Interviewer: The target is an N-acetyltransferase domain-containing protein from Actinocatenispora: MISVRPVPPDDAALTTLGVADPPPWALCLLAERDGTAVGCCVLTGAPPGPPGVVELVRIDTLVVLPGVAGAERALLTAAERFAARLGASAVLLAEYRPGIEVAGYRPTDDGYRKPLPQR

The starting minibinder is: MKKKKKKKKKKKKKKLKKKFKKLAKKLMDIFLYIYENGDDDEKRELAFRIFRFLFELAEKFEEILEK

The predicted pose of the binder on its target:
Amino acid sequence: MISVRPVPPDDAALTTLGVADPPPWALCLLAERDGTAVGCCVLTGAPPGPPGVVELVRIDTLVVLPGVAGAERALLTAAERFAARLGASAVLLAEYRPGIEVAGYRPTDDGYRKPLPQR
Amino acid sequence: MKKKKKKKKKKKKKKLKKKFKKLAKKLMDIFLYIYENGDDDEKRELAFRIFRFLFELAEKFEEILEK
């Protein structure tokens, strides 16, 4: 069973997974299997729109250890749920990953975007 | 002579950046605490408002510090 939880940007598990010094305002999500870190992602972004509107949340980094089934999906699902809670209309994944189209991401000029339902 | 003024401006910018990072760390800690221990919808909504504010502020602050 893969669990995902937010962690401070200076959490040691992030460094162990190869994530270098995320900004202190990044929302960092850690995926664990049986208490062992198996992946993480780093969420940043700010809305370009009116005050109080978060239009886009960006996944800057997405790391999963090889052979850990379900970890990538769990991280994407959690990131999308957090982005929806922030009121974002979309999630932007900056790097291509195999199979992301099946997860609902479509190519754009700045990466891959998945529209989110309101609320 | 103009180097002294540029040095002072750079030192003030570095100090402001450090203060903002400290504030961001504290706001993130508050968000994480409420997220892990939230016991009603009002507290959770407040936590996400704080985090949303932090996201908006951070992007503006990075633009200012880049200059």
């Amino acid at each position: 069973m893969i669990s995902v939880r937010p962690v401070p940007p200076d959490d040691a598990a992030l460094t162990t997974l190869g994530v270098a010094d995320p900004p202190p305002w990044a929302l960092c999500l850690l995926a664990e299997r049986d208490g062992t870190a198996v992946g993480c992602c780093v969420l940043t972004g700010a809305p370009p729109g009116p005050p109080g509107v978060v239009e886009l949340v960006r996944i800057d980094t997405l790391v999963v250890l090889p052979g850990v089934a379900g970890a990538e999906r769990a991280l994407l699902t959690a990131a999308e749920r957090f982005a929806a809670r922030l009121g974002a209309s979309a999630v932007l994944l900056a790097e291509y990953r195999p199979g992301i189209e099946v997860a609902g991401y479509r190519p754009t000029d700045d990466g891959y975007r998945k529209p989110l339902p309101q609320r | 002579m103009k180097k002294k003024k540029k040095k002072k401006k750079k030192k003030k910018k570095k100090k402001l950046k450090k203060k903002f990072k400290k504030l961001a760390k504290k706001l993130m800690d508050i968000f994480l605490y409420i997220y892990e221990n939230g016991d009603d919808d009002e507290k959770r909504e407040l936590a996400f408002r704080i985090f949303r504010f932090l996201f908006e502020l951070a992007e503006k602050f990075e633009e200012i510090l880049e200059k």

Where does it sit?

Designer: Its two helices cover a largely hydrophobic target patch including W25, L27, F82 and L86, bordered by loops and R85. All structures and outcomes here are predictions from modelled complexes, not measurements.

Interviewer: Take A24Q+F55Y+E62A. Binder A24 touches target P24 and W25, F55 touches T44, G45 and L86, and E62 touches W25. Does the grip weaken or strengthen?

Designer: It is predicted to weaken. No reliable pose emerges, so the contacts cannot explain why.

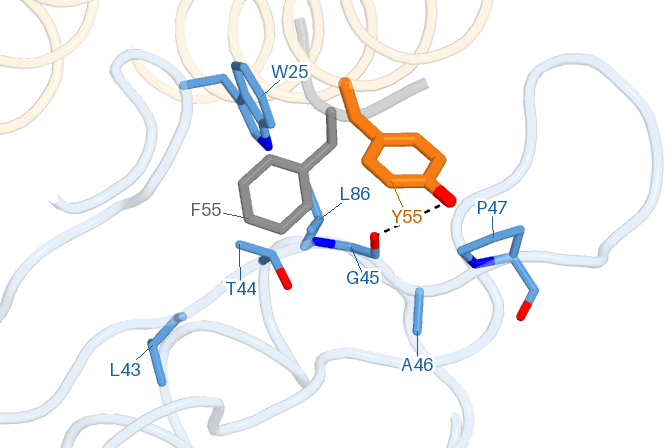
F55Y, old side chain gray and new orange, with target W25, T44, G45 and L86 in blue. In every panel, a dashed line is a polar contact in that particular model; only those that persist from model to model count as bonds in the text.

Interviewer: Binder L32 meets target P6 through P8, R52 hydrogen-bonds to the G52 and L86 backbones, and E56 touches G52. Does L32I+R52M+E56L improve complementarity?

Designer: No, predicted binding worsens. The binder's placement is uncertain, leaving the cause open.

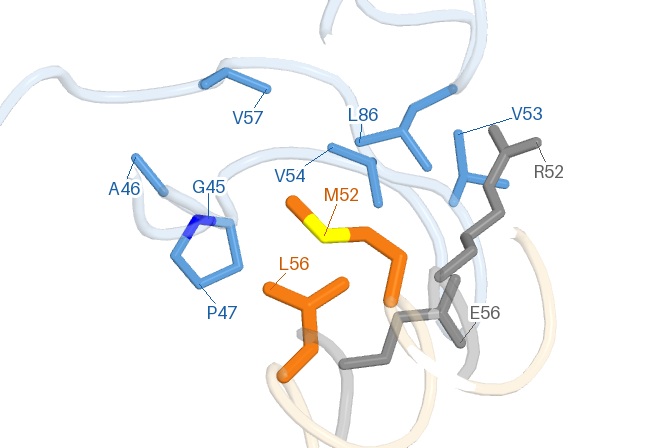
R52M+E56L near target V53, V54 and L86.

Interviewer: Binder R44 sits near target R85. True or false: R44E boosts affinity.

Designer: True, predicted affinity rises. E44 packs against R85 and forms a salt bridge, probably turning repulsion into attraction. This becomes the best design so far.

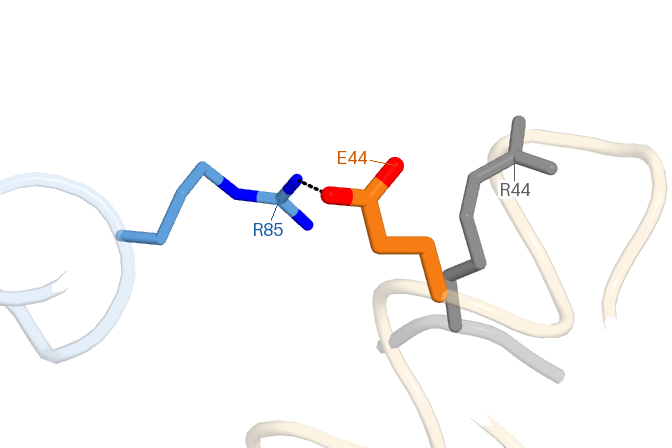
R44E beside target R85.

Interviewer: Binder E59 now grazes target G45, A46 and P47. Is E59S an improvement or a regression?

Designer: Neither, it is predicted to perform on par. Serine brushes target P47 and P48, apparently exchanging one marginal contact for another. Candidates that tie are not kept.

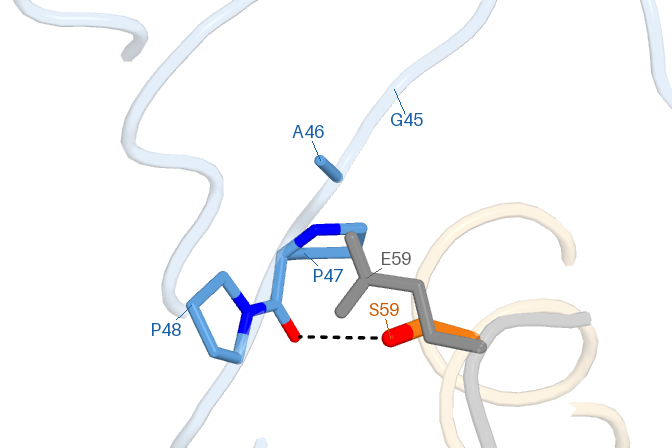
E59S beside target G45 through P48.

Interviewer: Binder Y33 has no steady contact, R52 meets target V54 and L86, and F55 covers T44, G45 and V54. Does Y33K+R52K+F55L loosen or tighten the grip?

Designer: Neither, the modelled grip is essentially unchanged. K52 keeps target L86, while L55 only skims W25 and G45. The contacts don't explain this tolerance.

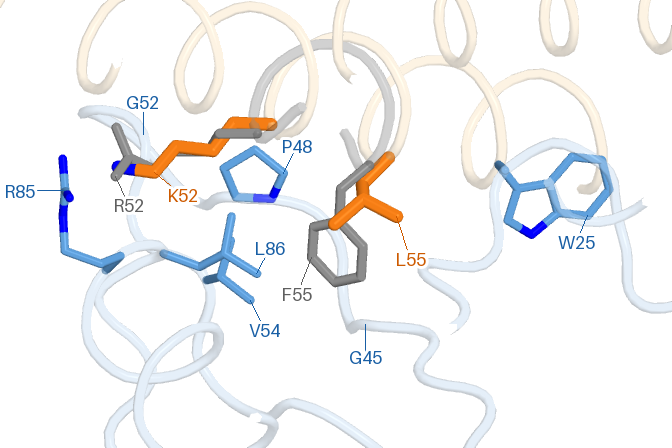
R52K+F55L near target W25, G45, V54 and L86.

Interviewer: Binder E36 grazes target P6, F51 meets L27 and L86, and E59 skims G45 through P47. Does E36N+F51L+E59M improve the fit?

Designer: Yes, predicted binding improves greatly, and all three carry forward. N36 and L51 keep the same partners, while M59 settles against target G45, A46 and V54. Binder F31 also gains target P6, and F55 gains L27. Methionine's flexible, nonpolar chain plausibly suits that surface, though its contribution isn't isolated.

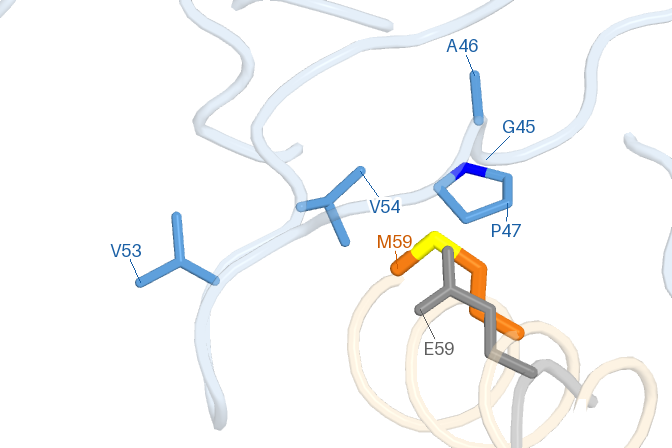
E59M beside target G45, A46 and V54.

Interviewer: Binder R52 hydrogen-bonds to the backbones of target R85 and L86. True or false: R52K raises affinity.

Designer: False, computed affinity stays level. Lysine rests against L86 without those bonds, suggesting they are dispensable.

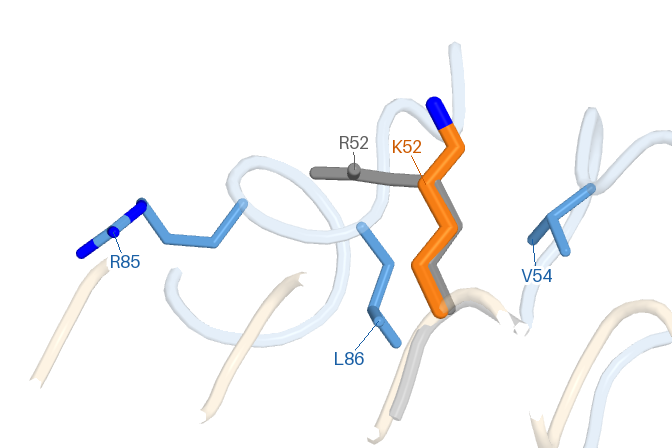
R52K near target V54, R85 and L86.

Interviewer: Binder F55 nestles among target L27, L43, T44, G45, V54 and L86. Is F55H a step forward or back?

Designer: A predicted step back. Histidine hydrogen-bonds to the target's W25 backbone but packs only against T44. One polar bond probably cannot repay the lost hydrophobic contact.

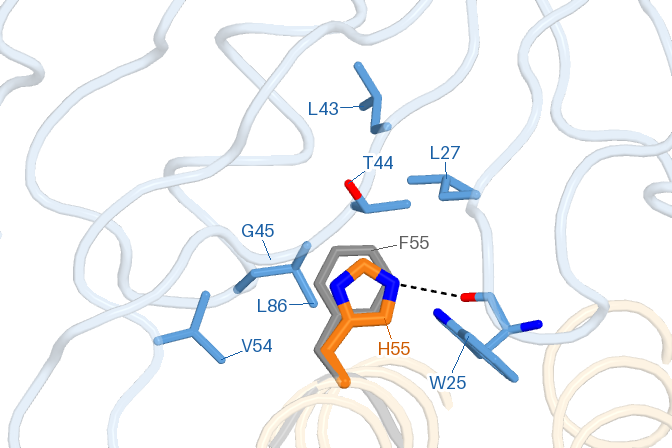
F55H among target W25, L27, T44 and L86.

Interviewer: Binder F20 and L54 touch target W25, and E44 pairs with R85. What does F20L+E44P+L54K do to the grip?

Designer: It is predicted to weaken sharply. L20 and K54 still touch W25, and K54 bonds to the target backbone, but the salt bridge disappears and binder M28 trades target P9, W25 and A26 for L27. Proline may disturb the helix, and burying lysine may be costly.

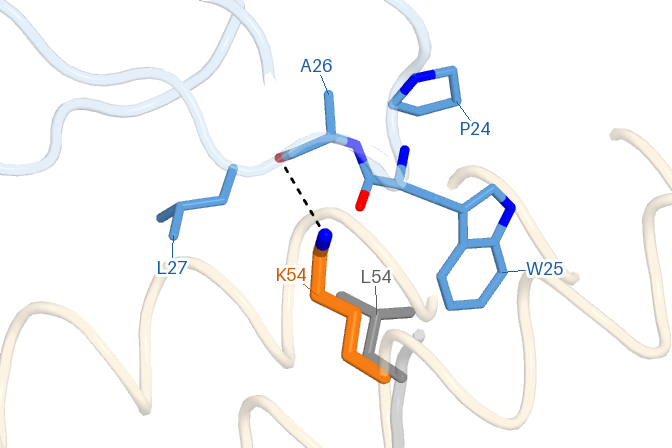
L54K near target W25 and A26.

Interviewer: Binder F31 meets target P6 and L27, E44 pairs with R85, and R52 bonds to the R85 and L86 backbones. Does F31M+E44L+R52M improve complementarity?

Designer: No, modelled binding worsens. M31 merely grazes L27, while L44 and M52 keep packing but lose their polar bonds. Any of these losses could contribute.

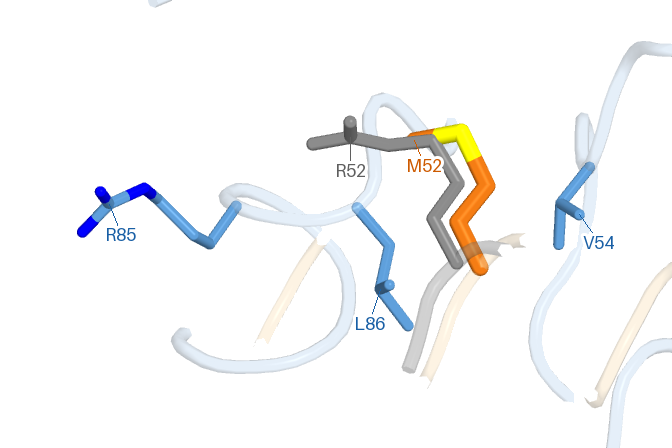
R52M beside target V54, R85 and L86.

Interviewer: Binder I30 and R49 lack steady contacts, and E62 touches target W25. True or false: I30K+R49K+E62L boosts affinity.

Designer: False, expected affinity holds level. L62 and binder F61 touch W25, and both lysines stay off the target, probably explaining their lack of effect.

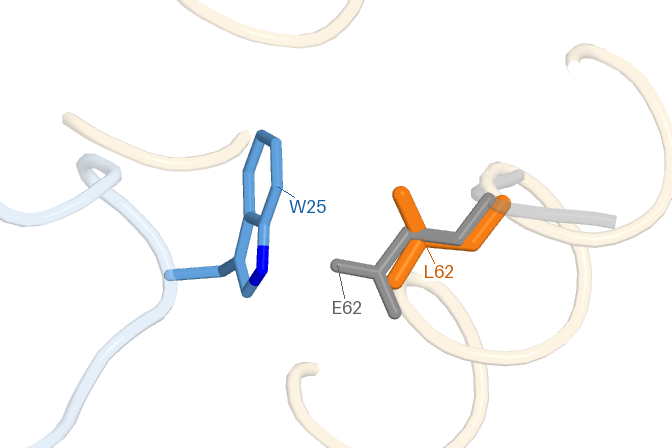
E62L beside target W25.

Interviewer: Binder E56 touches target G52 and bonds to the V53 backbone. Is E56R better or worse than the best design so far?

Designer: Neither, the predictions put them on par. Arginine bonds to the G52 backbone instead, suggesting this loop accepts either charge.

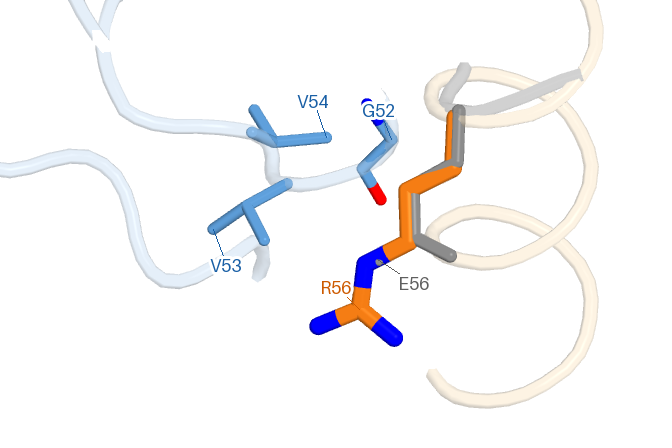
E56R near target G52, V53 and V54.

Interviewer: Binder F48 meets target F82 and R85, E56 meets G52 and V53, and K67 has no steady partner. Does F48I+E56I+K67Q weaken or strengthen the grip?

Designer: It strengthens the predicted grip and becomes the best design so far. I48 keeps both partners, Q67 stays free, and I56 lies against target G52 and V54. That added nonpolar contact may help, but the mutations aren't separated.

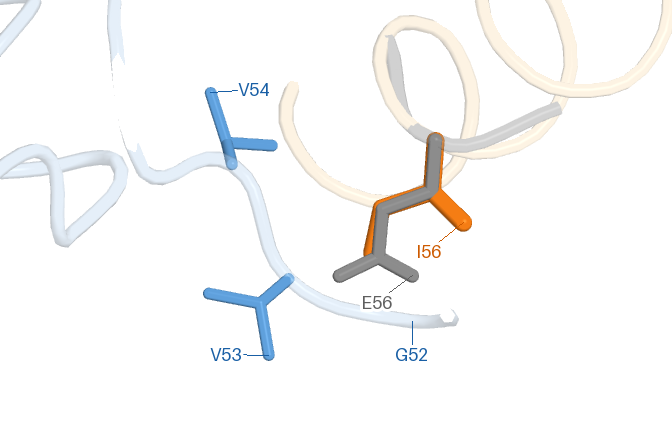
E56I near target G52, V53 and V54.

Interviewer: Binder F61 touches target W25. Does F61V improve the fit?

Designer: No, predicted binding is unchanged. Valine loses the contact, perhaps harmlessly because several other binder residues surround W25.

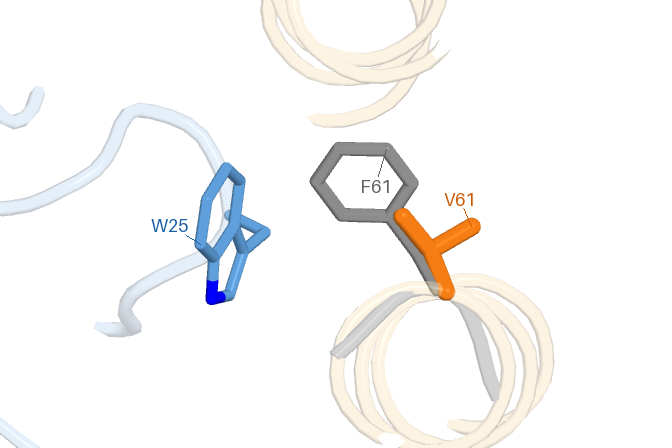
F61V with target W25.

Interviewer: Binder K25 grazes target D10 and P24, while A58 and E62 touch W25. True or false: K25M+A58V+E62Y raises affinity.

Designer: False, computed affinity falls. M25 meets target P24, V58 keeps W25, and Y62 moves to P47. Binder A24, F55 and I56 each lose a partner, so added bulk may shift the helices.

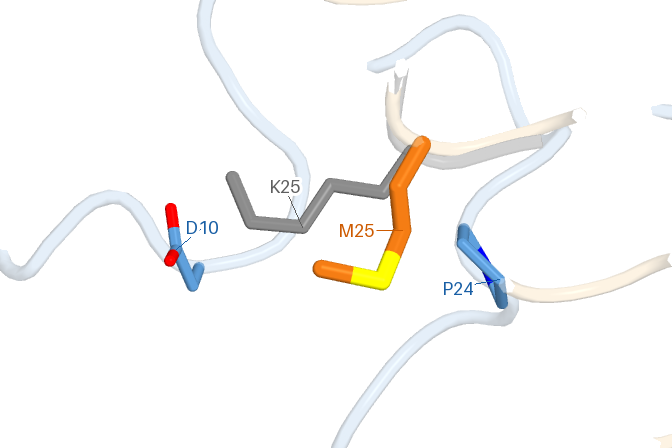
K25M near target D10 and P24.

Interviewer: Binder E62 lies against target W25. Is E62L alone an improvement or a regression?

Designer: Neither, modelled binding is comparable. Leucine also touches W25, so the charge seems unnecessary.

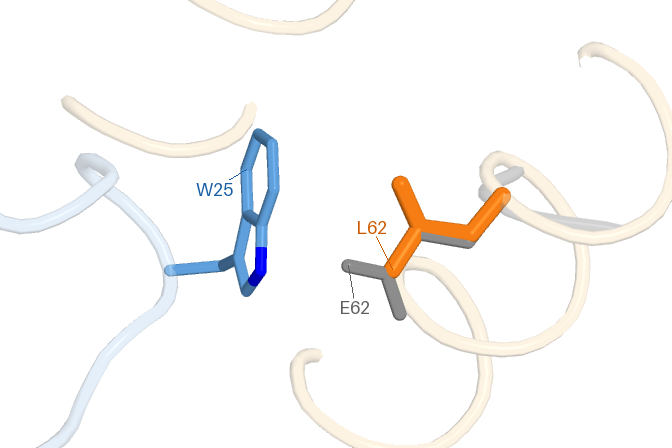
E62L with target W25.

Interviewer: Binder F55 still spans target L27, L43 through G45, V54 and L86. Does F55S loosen or tighten the grip?

Designer: It loosens the predicted grip. Serine scarcely reaches V54 and L86, and binder M59 loses target A46. A small polar residue likely leaves this patch uncovered.

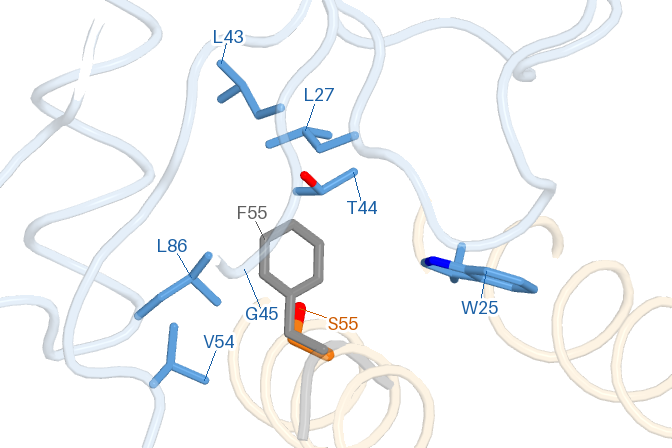
F55S among target L27, L43, V54 and L86.

Interviewer: Binder N36 grazes target P6, R52 bonds to L86, and F55 covers that same patch. Does N36L+R52S+F55T improve complementarity?

Designer: No, expected binding is unchanged. T55 retains only target V54, and S52 skims L86. However, L36 now rests against target P6 and binder L51 gains F82, possibly compensating.

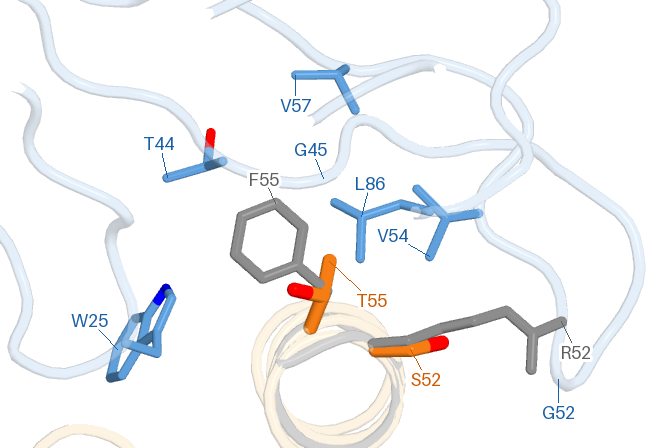
R52S+F55T near target G45, V54 and L86.

Interviewer: Binder M28 meets target P9, W25 and A26, E44 pairs with R85, and M59 covers G45 through P47 and V54. True or false: M28I+E44L+M59Q boosts affinity.

Designer: False, predicted affinity drops. I28 makes only glancing contacts, L44 leaves R85, and Q59 keeps just G45. Binder E45 also loses its salt bridge to R85. Lost packing and charge pairing may both matter.

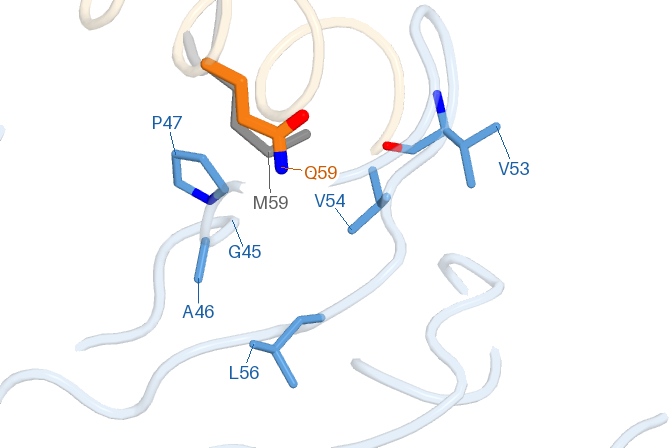
M59Q near target G45, A46, P47 and V54.

Interviewer: Which design comes out best overall?

Designer: The one carrying E36N+R44E+F48I+F51L+E56I+E59M+K67Q, predicted to bind far better than the start: MKKKKKKKKKKKKKKLKKKFKKLAKKLMDIFLYIYNNGDDDEKEELAIRILRFLFILAMKFEEILEQ

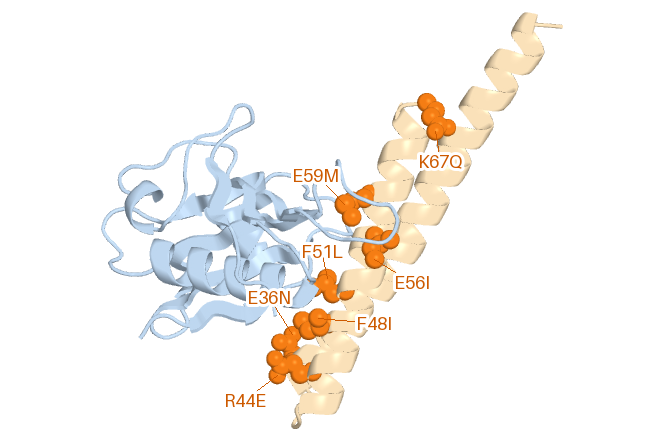
The final complex, target pale blue and binder pale orange, with mutated side chains as orange spheres.

Interviewer: What does this target want from a binder?

Designer: The predictions favor a broad nonpolar face with an acidic residue at binder position 44, opposite target R85. Binder M28, F31, L32 and Y35 cover the region around target P6, P9 and L27, while F20, A24, L54 and A58 surround target W25. Aliphatic side chains at binder positions 48, 51, 56 and 59 suit target F82, L86, V54 and the neighboring loops, though that evidence comes from combined mutations.

At binder position 55, phenylalanine is favored over histidine or serine, with leucine and threonine tolerated in combinations. Positions 52, 61 and 62 accept some substitutions. The predictions argue against arginine at 44 and, less certainly, against proline there, lysine at 54, or extra bulk crowding target W25.